Scientist: The target is a phage ABA sandwich domain-containing protein from Butyrivibrio, possibly just one domain of it.

Target sequence: MEILESKEQKLFARNLICVGIDRCENGDFCGRIWEPYDDQPFEFTGINDMVIHMDDLYDEWNYPQRALNERSFLRTHESTRTNIIRDDGFVEKIDRLQKMRGEIGTFIVQVKFRQHATWQGVVVWAEENKRGNFRSAMELVHLIDHAISKGLLIK

The starting design is a 94-residue minibinder: GEEDDEFDEEFEKLLRELSDFRRRKGFSKLEASTLVLRFRRFFRRYSDALDPFWDDGDDDGSSDRARRYRRRLRELDDDLDEIFFAFIDELRRQ

Computed backbone of the complex, before any changes:
Amino acid sequence: MEILESKEQKLFARNLICVGIDRCENGDFCGRIWEPYDDQPFEFTGINDMVIHMDDLYDEWNYPQRALNERSFLRTHESTRTNIIRDDGFVEKIDRLQKMRGEIGTFIVQVKFRQHATWQGVVVWAEENKRGNFRSAMELVHLIDHAISKGLLIK
Amino acid sequence: GEEDDEFDEEFEKLLRELSDFRRRKGFSKLEASTLVLRFRRFFRRYSDALDPFWDDGDDDGSSDRARRYRRRLRELDDDLDEIFFAFIDELRRQ
């Protein structure tokens, strides 16, 4: 019996997104976004396109809530569960999402907050099983830029 | 050292450019995209100093230099994100 030495960095959230980087064109990245509620990935060209689509998804789901200048009452019945055990449909979708891979890099992203007109959250670099924290969308982009550049140099 | 001076000079240039963008109260999608690309090129040039940020780069073992670089880059990120998402919100109104 093989020994399971590595501990996978897994994330569980209703708004989990998998970003696959498939190629580089004109100094920018292109790839696919997988999300739990659509079987078809969104194909993006350029990191700006990726960020825009992700923000649009969060708006569609109304989660995480966008910081607003005036207070508005929003009803939400969703919770971020740390013990989701027996929701087979939801758990299966989240597990499948984390198995998707891009051609040159894969980043499992959980945006926890959208405060100060930007994002805060956690990202897992699937191929290296490493975790990073970001306090802005640009910091997430910098982490991806660094990971892809380092991966190519390391081979 | 000289690398720190070069970083600080480039950082101050970018900060002034971001300040100009905020003052103008209006910019195109191309201008915002170009600014993001220029900032990403700056970040890539110094990204090796930021290696510890994967695997929770808040480790006590990271150098004072790496922590200083990250703090300064986060200042640029805050300003840039404000401009970028304000531009996205303007596009959504059209």

Where does it sit?

Colleague: Mainly across two helical stretches of the target, I47 to D59 and A137 to S149, and the neighboring strands and loops. The binder contributes its second and third helices and the loop between them. All structures and binding outcomes here are computed, with none measured.

Scientist: What does K29E/F85W do to the starting design?

Colleague: The modelled interaction gets stronger, making this the incumbent. On the third helix, W85 keeps the phenylalanine's contacts with target V51, T118, W119 and A137, trades A117 for D55, and hydrogen-bonds to T118. Position 29 has no lasting contact either way, so the indole, a larger ring with a hydrogen-bond donor, is the likelier cause.

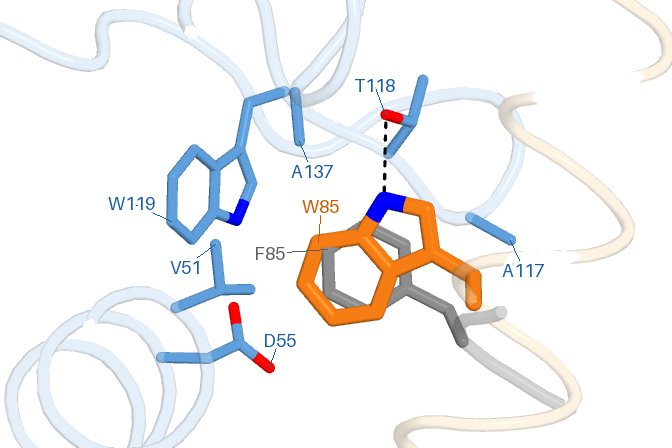
F85W near target V51, T118 and W119, with the old side chain gray, the new one orange and target residues blue. Throughout, dashed lines are the polar contacts of just the one model drawn; the text goes by what most predictions agree on, which may be fewer bonds.

Scientist: And K13E/R40Q/R74L on that incumbent?

Colleague: The modelled interaction gets much weaker. R40, on the second helix, forms salt bridges with target D28 and D145 and lies against I47, M138 and V141. Shorter, neutral glutamine retains only a contact with D145. On the third helix, L74 gives up a salt bridge to target E139, while position 13 stays off the interface. Either lost arginine could matter.

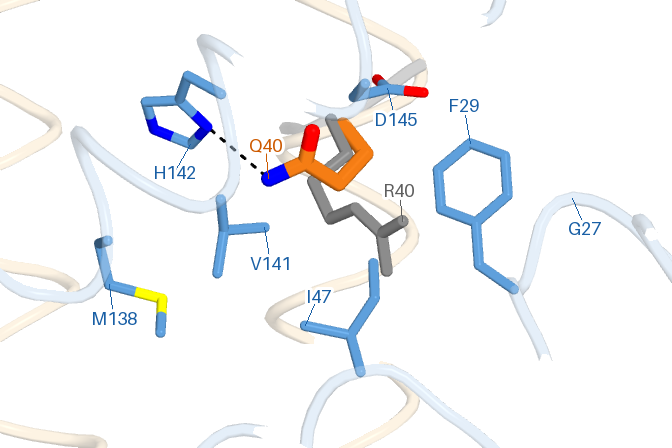
R40Q with target I47, M138, V141 and D145.

Scientist: How about R40Q/F53I/R74S?

Colleague: It is heavily disfavored by the calculation. Q40 only grazes target V141, and S74 makes no lasting contact. In the loop, I53 keeps target L143 and adds H142, apparently too little to replace the salt bridges.

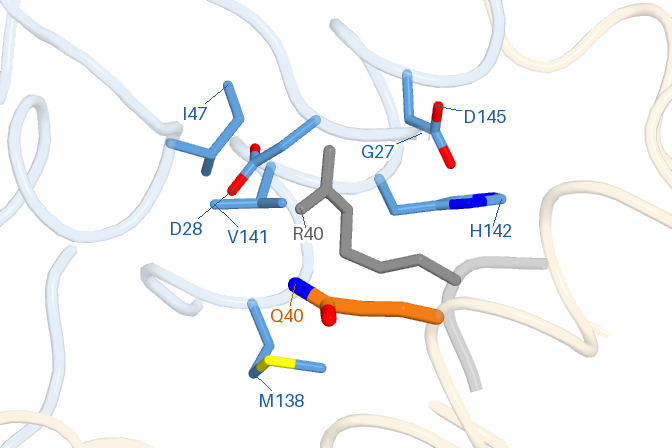
R40Q with target D28, V141 and D145.

Scientist: What happens with V36I/D79I?

Colleague: The modelled interaction is essentially unchanged, and the incumbent stays. On the second helix, I36 has looser contact with target M138 than valine does, and position 79 does not engage the target either way.

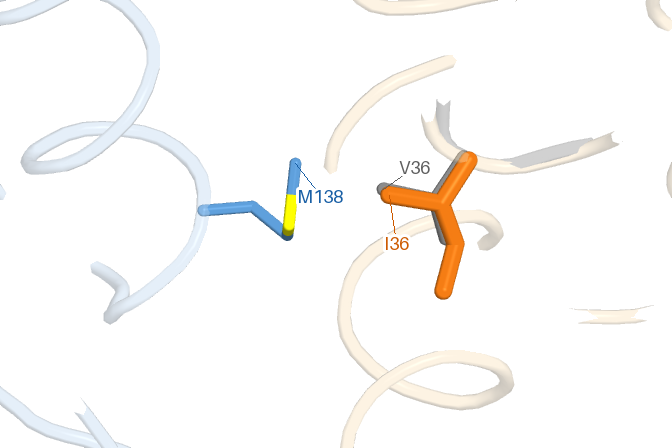
V36I beside target M138.

Scientist: L37I/D81I?

Colleague: The calculation strongly disfavors it. D81, on the third helix, hydrogen-bonds to target T118 and the backbone of A137 and M138. Its carboxylate seems to cap the start of that target helix, which isoleucine cannot do. Position 37 loses only glancing contacts, so I suspect D81I.

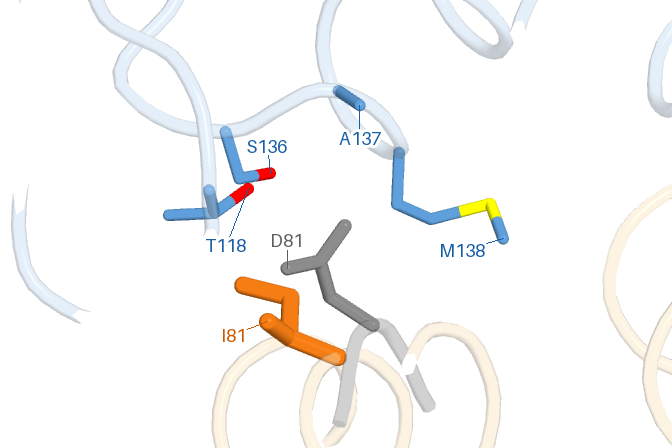
D81I among target T118, S136, A137 and M138.

Scientist: What of L37S/W54Y/F84W?

Colleague: The modelled interaction holds about level, so nothing is adopted. Loop residue W54 nestles among target strand residues, including F107, V123 and W125, and against L143. Tyrosine leaves most of that site and hydrogen-bonds to target R131 and N133. On the third helix, W84 adds target A137, V141 and a hydrogen bond to N48, while S37 makes no lasting contact. Gains and losses may cancel.

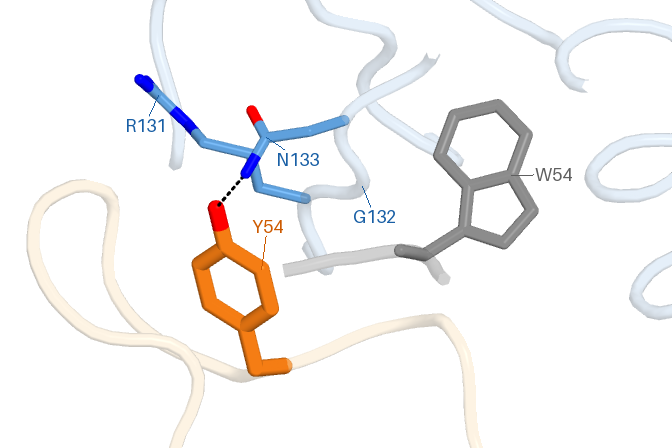
W54Y near target R131, G132 and N133, with the old binder overlaid on the new pose.

Scientist: And L80N/F84L?

Colleague: That weakens the modelled interaction. Both sit on the third helix. N80 still meets target M138, but puts a polar amide against a greasy side chain. L84 keeps target V51 and M138 yet loses I47. Poorer hydrophobic coverage is a plausible explanation.

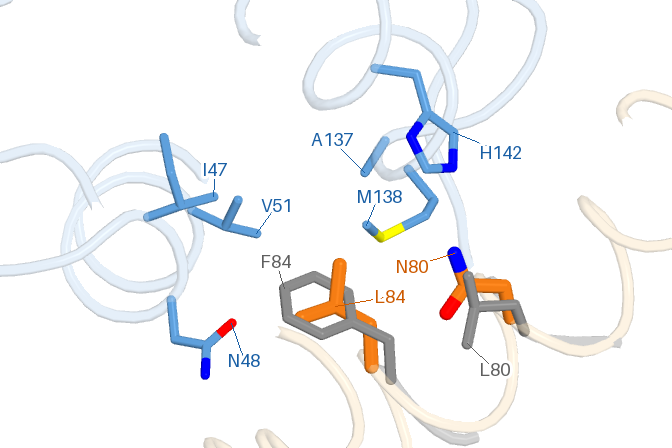
F84L and L80N with target I47, V51 and M138.

Scientist: How does S47P/D77L/F87W fare?

Colleague: It is favored by the calculation and becomes the incumbent. On the third helix, L77 trades aspartate's hydrogen bonds to target S136 and H142 for contact along M138, E139 and H142, perhaps helpfully removing an acid beside E139. W87 rests more fully against target N48, and the backbone of loop residue P47 hydrogen-bonds to target H146. Any of the three could contribute.

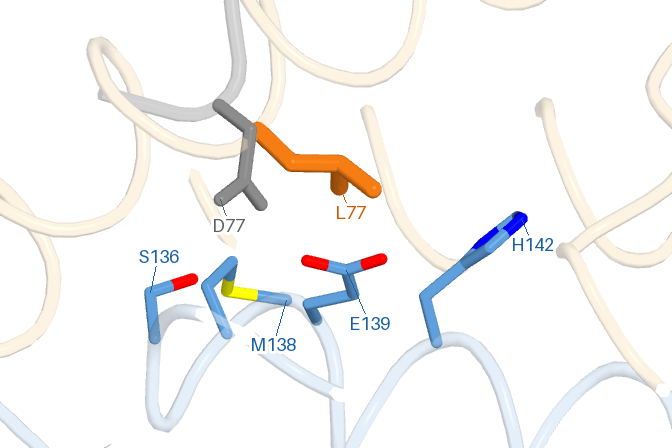
D77L with target S136, M138, E139 and H142.

Scientist: What about R40Q/L50V from there?

Colleague: The modelled interaction weakens sharply. In the loop, V50 gains a backbone hydrogen bond to target H142, but Q40 forfeits the salt bridges to D28 and D145. With R74 retained this time, suspicion falls on position 40.

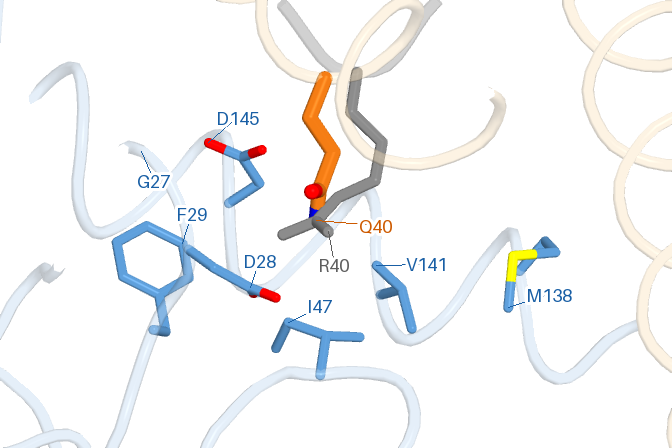
R40Q with target D28, I47, V141 and D145.

Scientist: W54L/R74Y?

Colleague: The calculation has no clear preference, so the incumbent remains. L54 loses all of tryptophan's lasting contacts. Y74 leans on target E139, which arginine only brushes in this incumbent, and binder L50 and D51 gain contacts with target H142 and H146. The contacts don't readily explain why losing W54 costs so little.

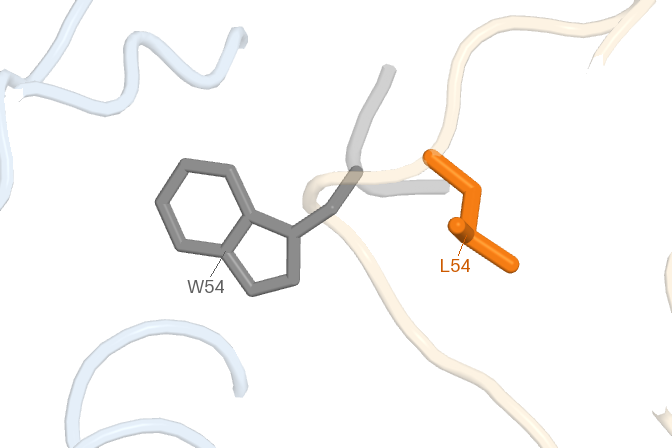
W54L, with the old binder overlaid on the new pose and no target residue near enough to draw.

Scientist: What does E10L/F39M/F43M do?

Colleague: It strengthens the modelled interaction and takes over as the incumbent. On the second helix, M43 touches target H142 as phenylalanine does, while positions 10 and 39 have no lasting target contact. Binder L50 gains a backbone hydrogen bond to H142. Flexible methionines might let the loop settle, but the contacts leave the cause unclear.

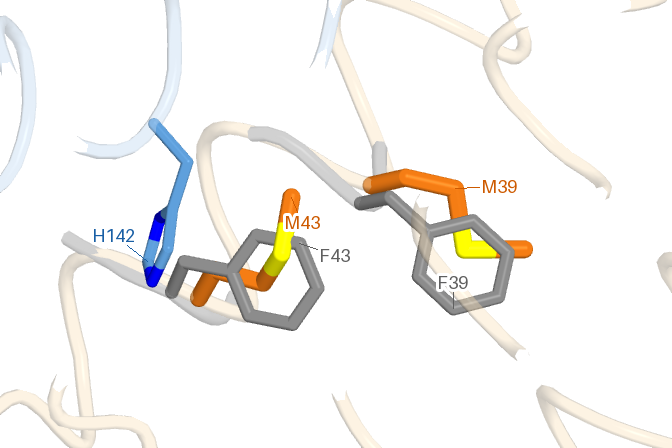
F43M and F39M with target H142.

Scientist: And E2R/R40Q/R74L on top of that?

Colleague: The modelled interaction gets weaker. Q40 touches target H142 and D145 without forming salt bridges, L74 loses contact with target R135, and position 2 stays clear. Removing the like-charge pairing of R74 and R135 apparently cannot make up for losing R40.

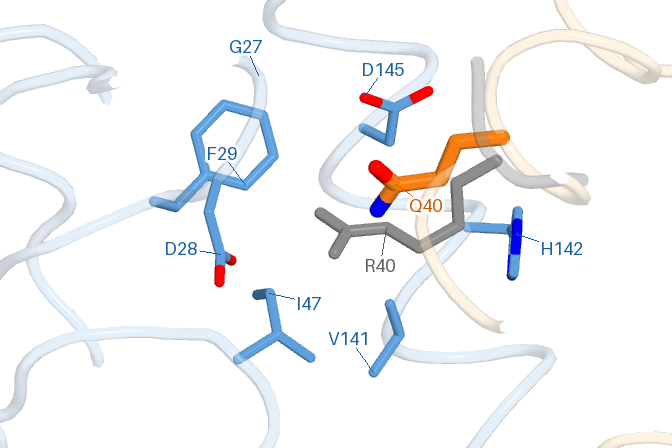
R40Q with target D28, H142 and D145.

Scientist: V36I/R40Q?

Colleague: This design is disfavored by the calculation. I36 adds target I47 alongside M138, while Q40 keeps only D145, without the charge pairing. Since V36I is tolerated in the earlier design with D79I, R40Q is the probable culprit.

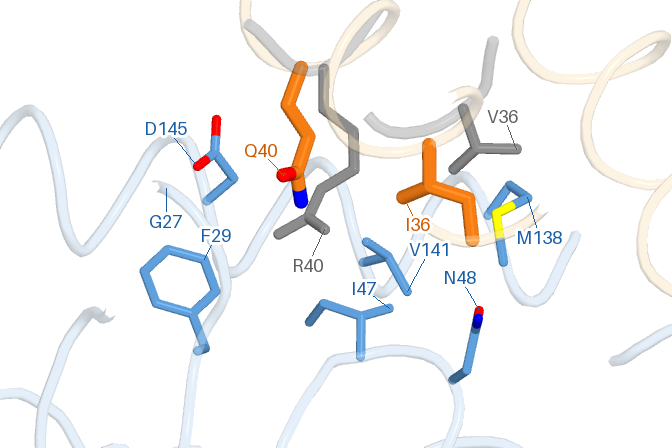
R40Q and V36I with target I47, M138 and D145.

Scientist: How does R44Y/R74K/L77F come out?

Colleague: The modelled interaction is far weaker. On the second helix, Y44 abandons arginine's salt bridge with target D145 and touches S149. K74 only skims target E139. F77 keeps leucine's partners, but binder P52 loses target H142 and L143. Both the lost charge and crowding by the new ring could be responsible.

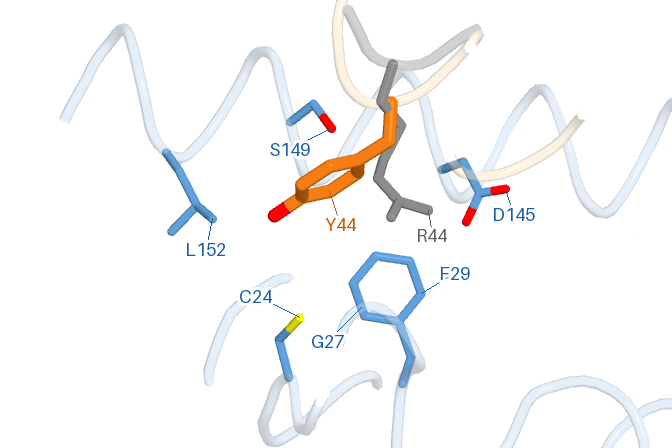
R44Y with target D145 and S149.

Scientist: And L80K/D81W/R92L?

Colleague: The calculation disfavors it by a wide margin, and the binder shifts position. K80 leaves target M138, and W81 loses aspartate's hydrogen bonds. Near the end of the third helix, L92 gives up salt bridges to target D55, D56 and D59 and lands by A137 and M138. Several anchors go together, so none can be singled out.

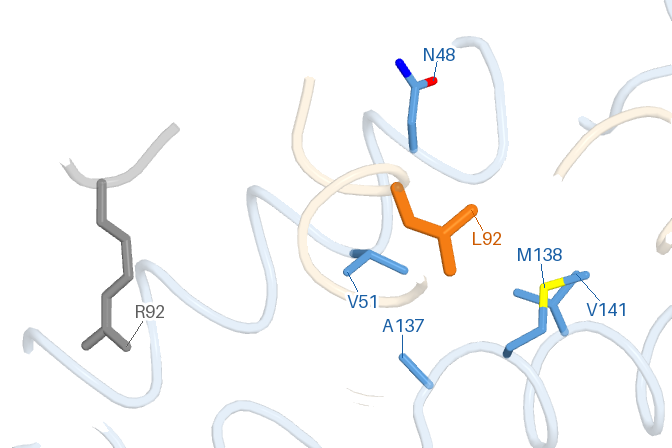
R92L near target A137 and M138, with the old binder overlaid on the new pose.

Scientist: What about R40M/L80G/F84I?

Colleague: The modelled interaction gets much weaker. M40 touches target F29, I47 and D145 but cannot form salt bridges. G80 scarcely reaches target M138 and may loosen its own helix, while I84 loses target I47 and V51. Both charge pairing and hydrophobic fit seem to suffer.

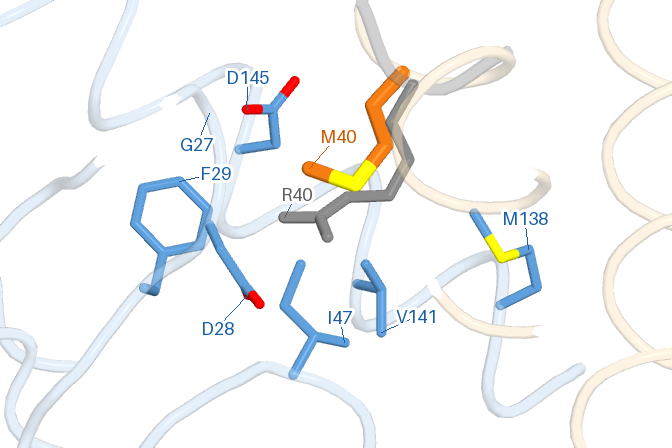
R40M with target D28, F29, I47 and D145.

Scientist: Which design is best overall?

Colleague: The one combining K29E/F85W, S47P/D77L/F87W and E10L/F39M/F43M. Its modelled interaction is far stronger than the starting design's, and the interface is predicted with confidence.

Final sequence: GEEDDEFDELFEKLLRELSDFRRRKGFSELEASTLVLRMRRFMRRYPDALDPFWDDGDDDGSSDRARRYRRRLRELLDDLDEIFWAWIDELRRQ

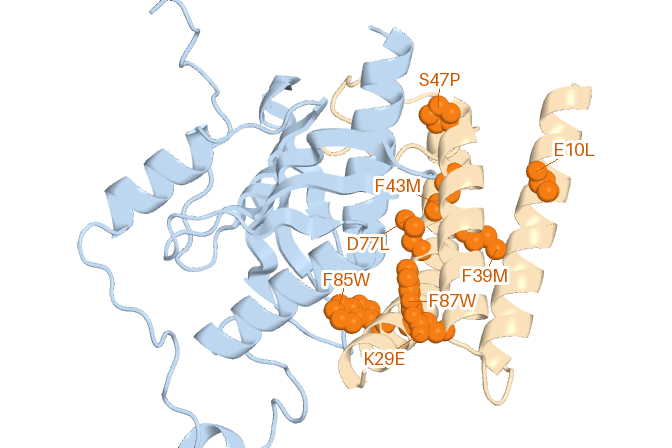
The final complex, with the target pale blue, the binder pale orange and side chains that differ from the start as orange spheres.

Scientist: So what does this target want from a binder?

Colleague: The predictions favor a hydrophobic core of contacts bordered by charges. Binder R40 pairs with target D28 and D145, and every design replacing it fares worse, though always alongside other changes. R44 also meets D145, R92 faces the target's D55, D56 and D59, and D81 accepts hydrogen bonds from the backbone at A137 and M138.

Between these, the predictions favor leucines at binder 77 and 80 over target M138, an aromatic at 84 by target V51, and tryptophans at 85 and 87 against target T118 and N48. M43 and P47 belong to favored combinations near target H142 and H146. Position 54 appears more tolerant than its extensive contacts suggest. The changes to avoid, by these predictions, are stripping the charge from 40, 44, 81 or 92, making 80 polar or tiny, and shrinking 84.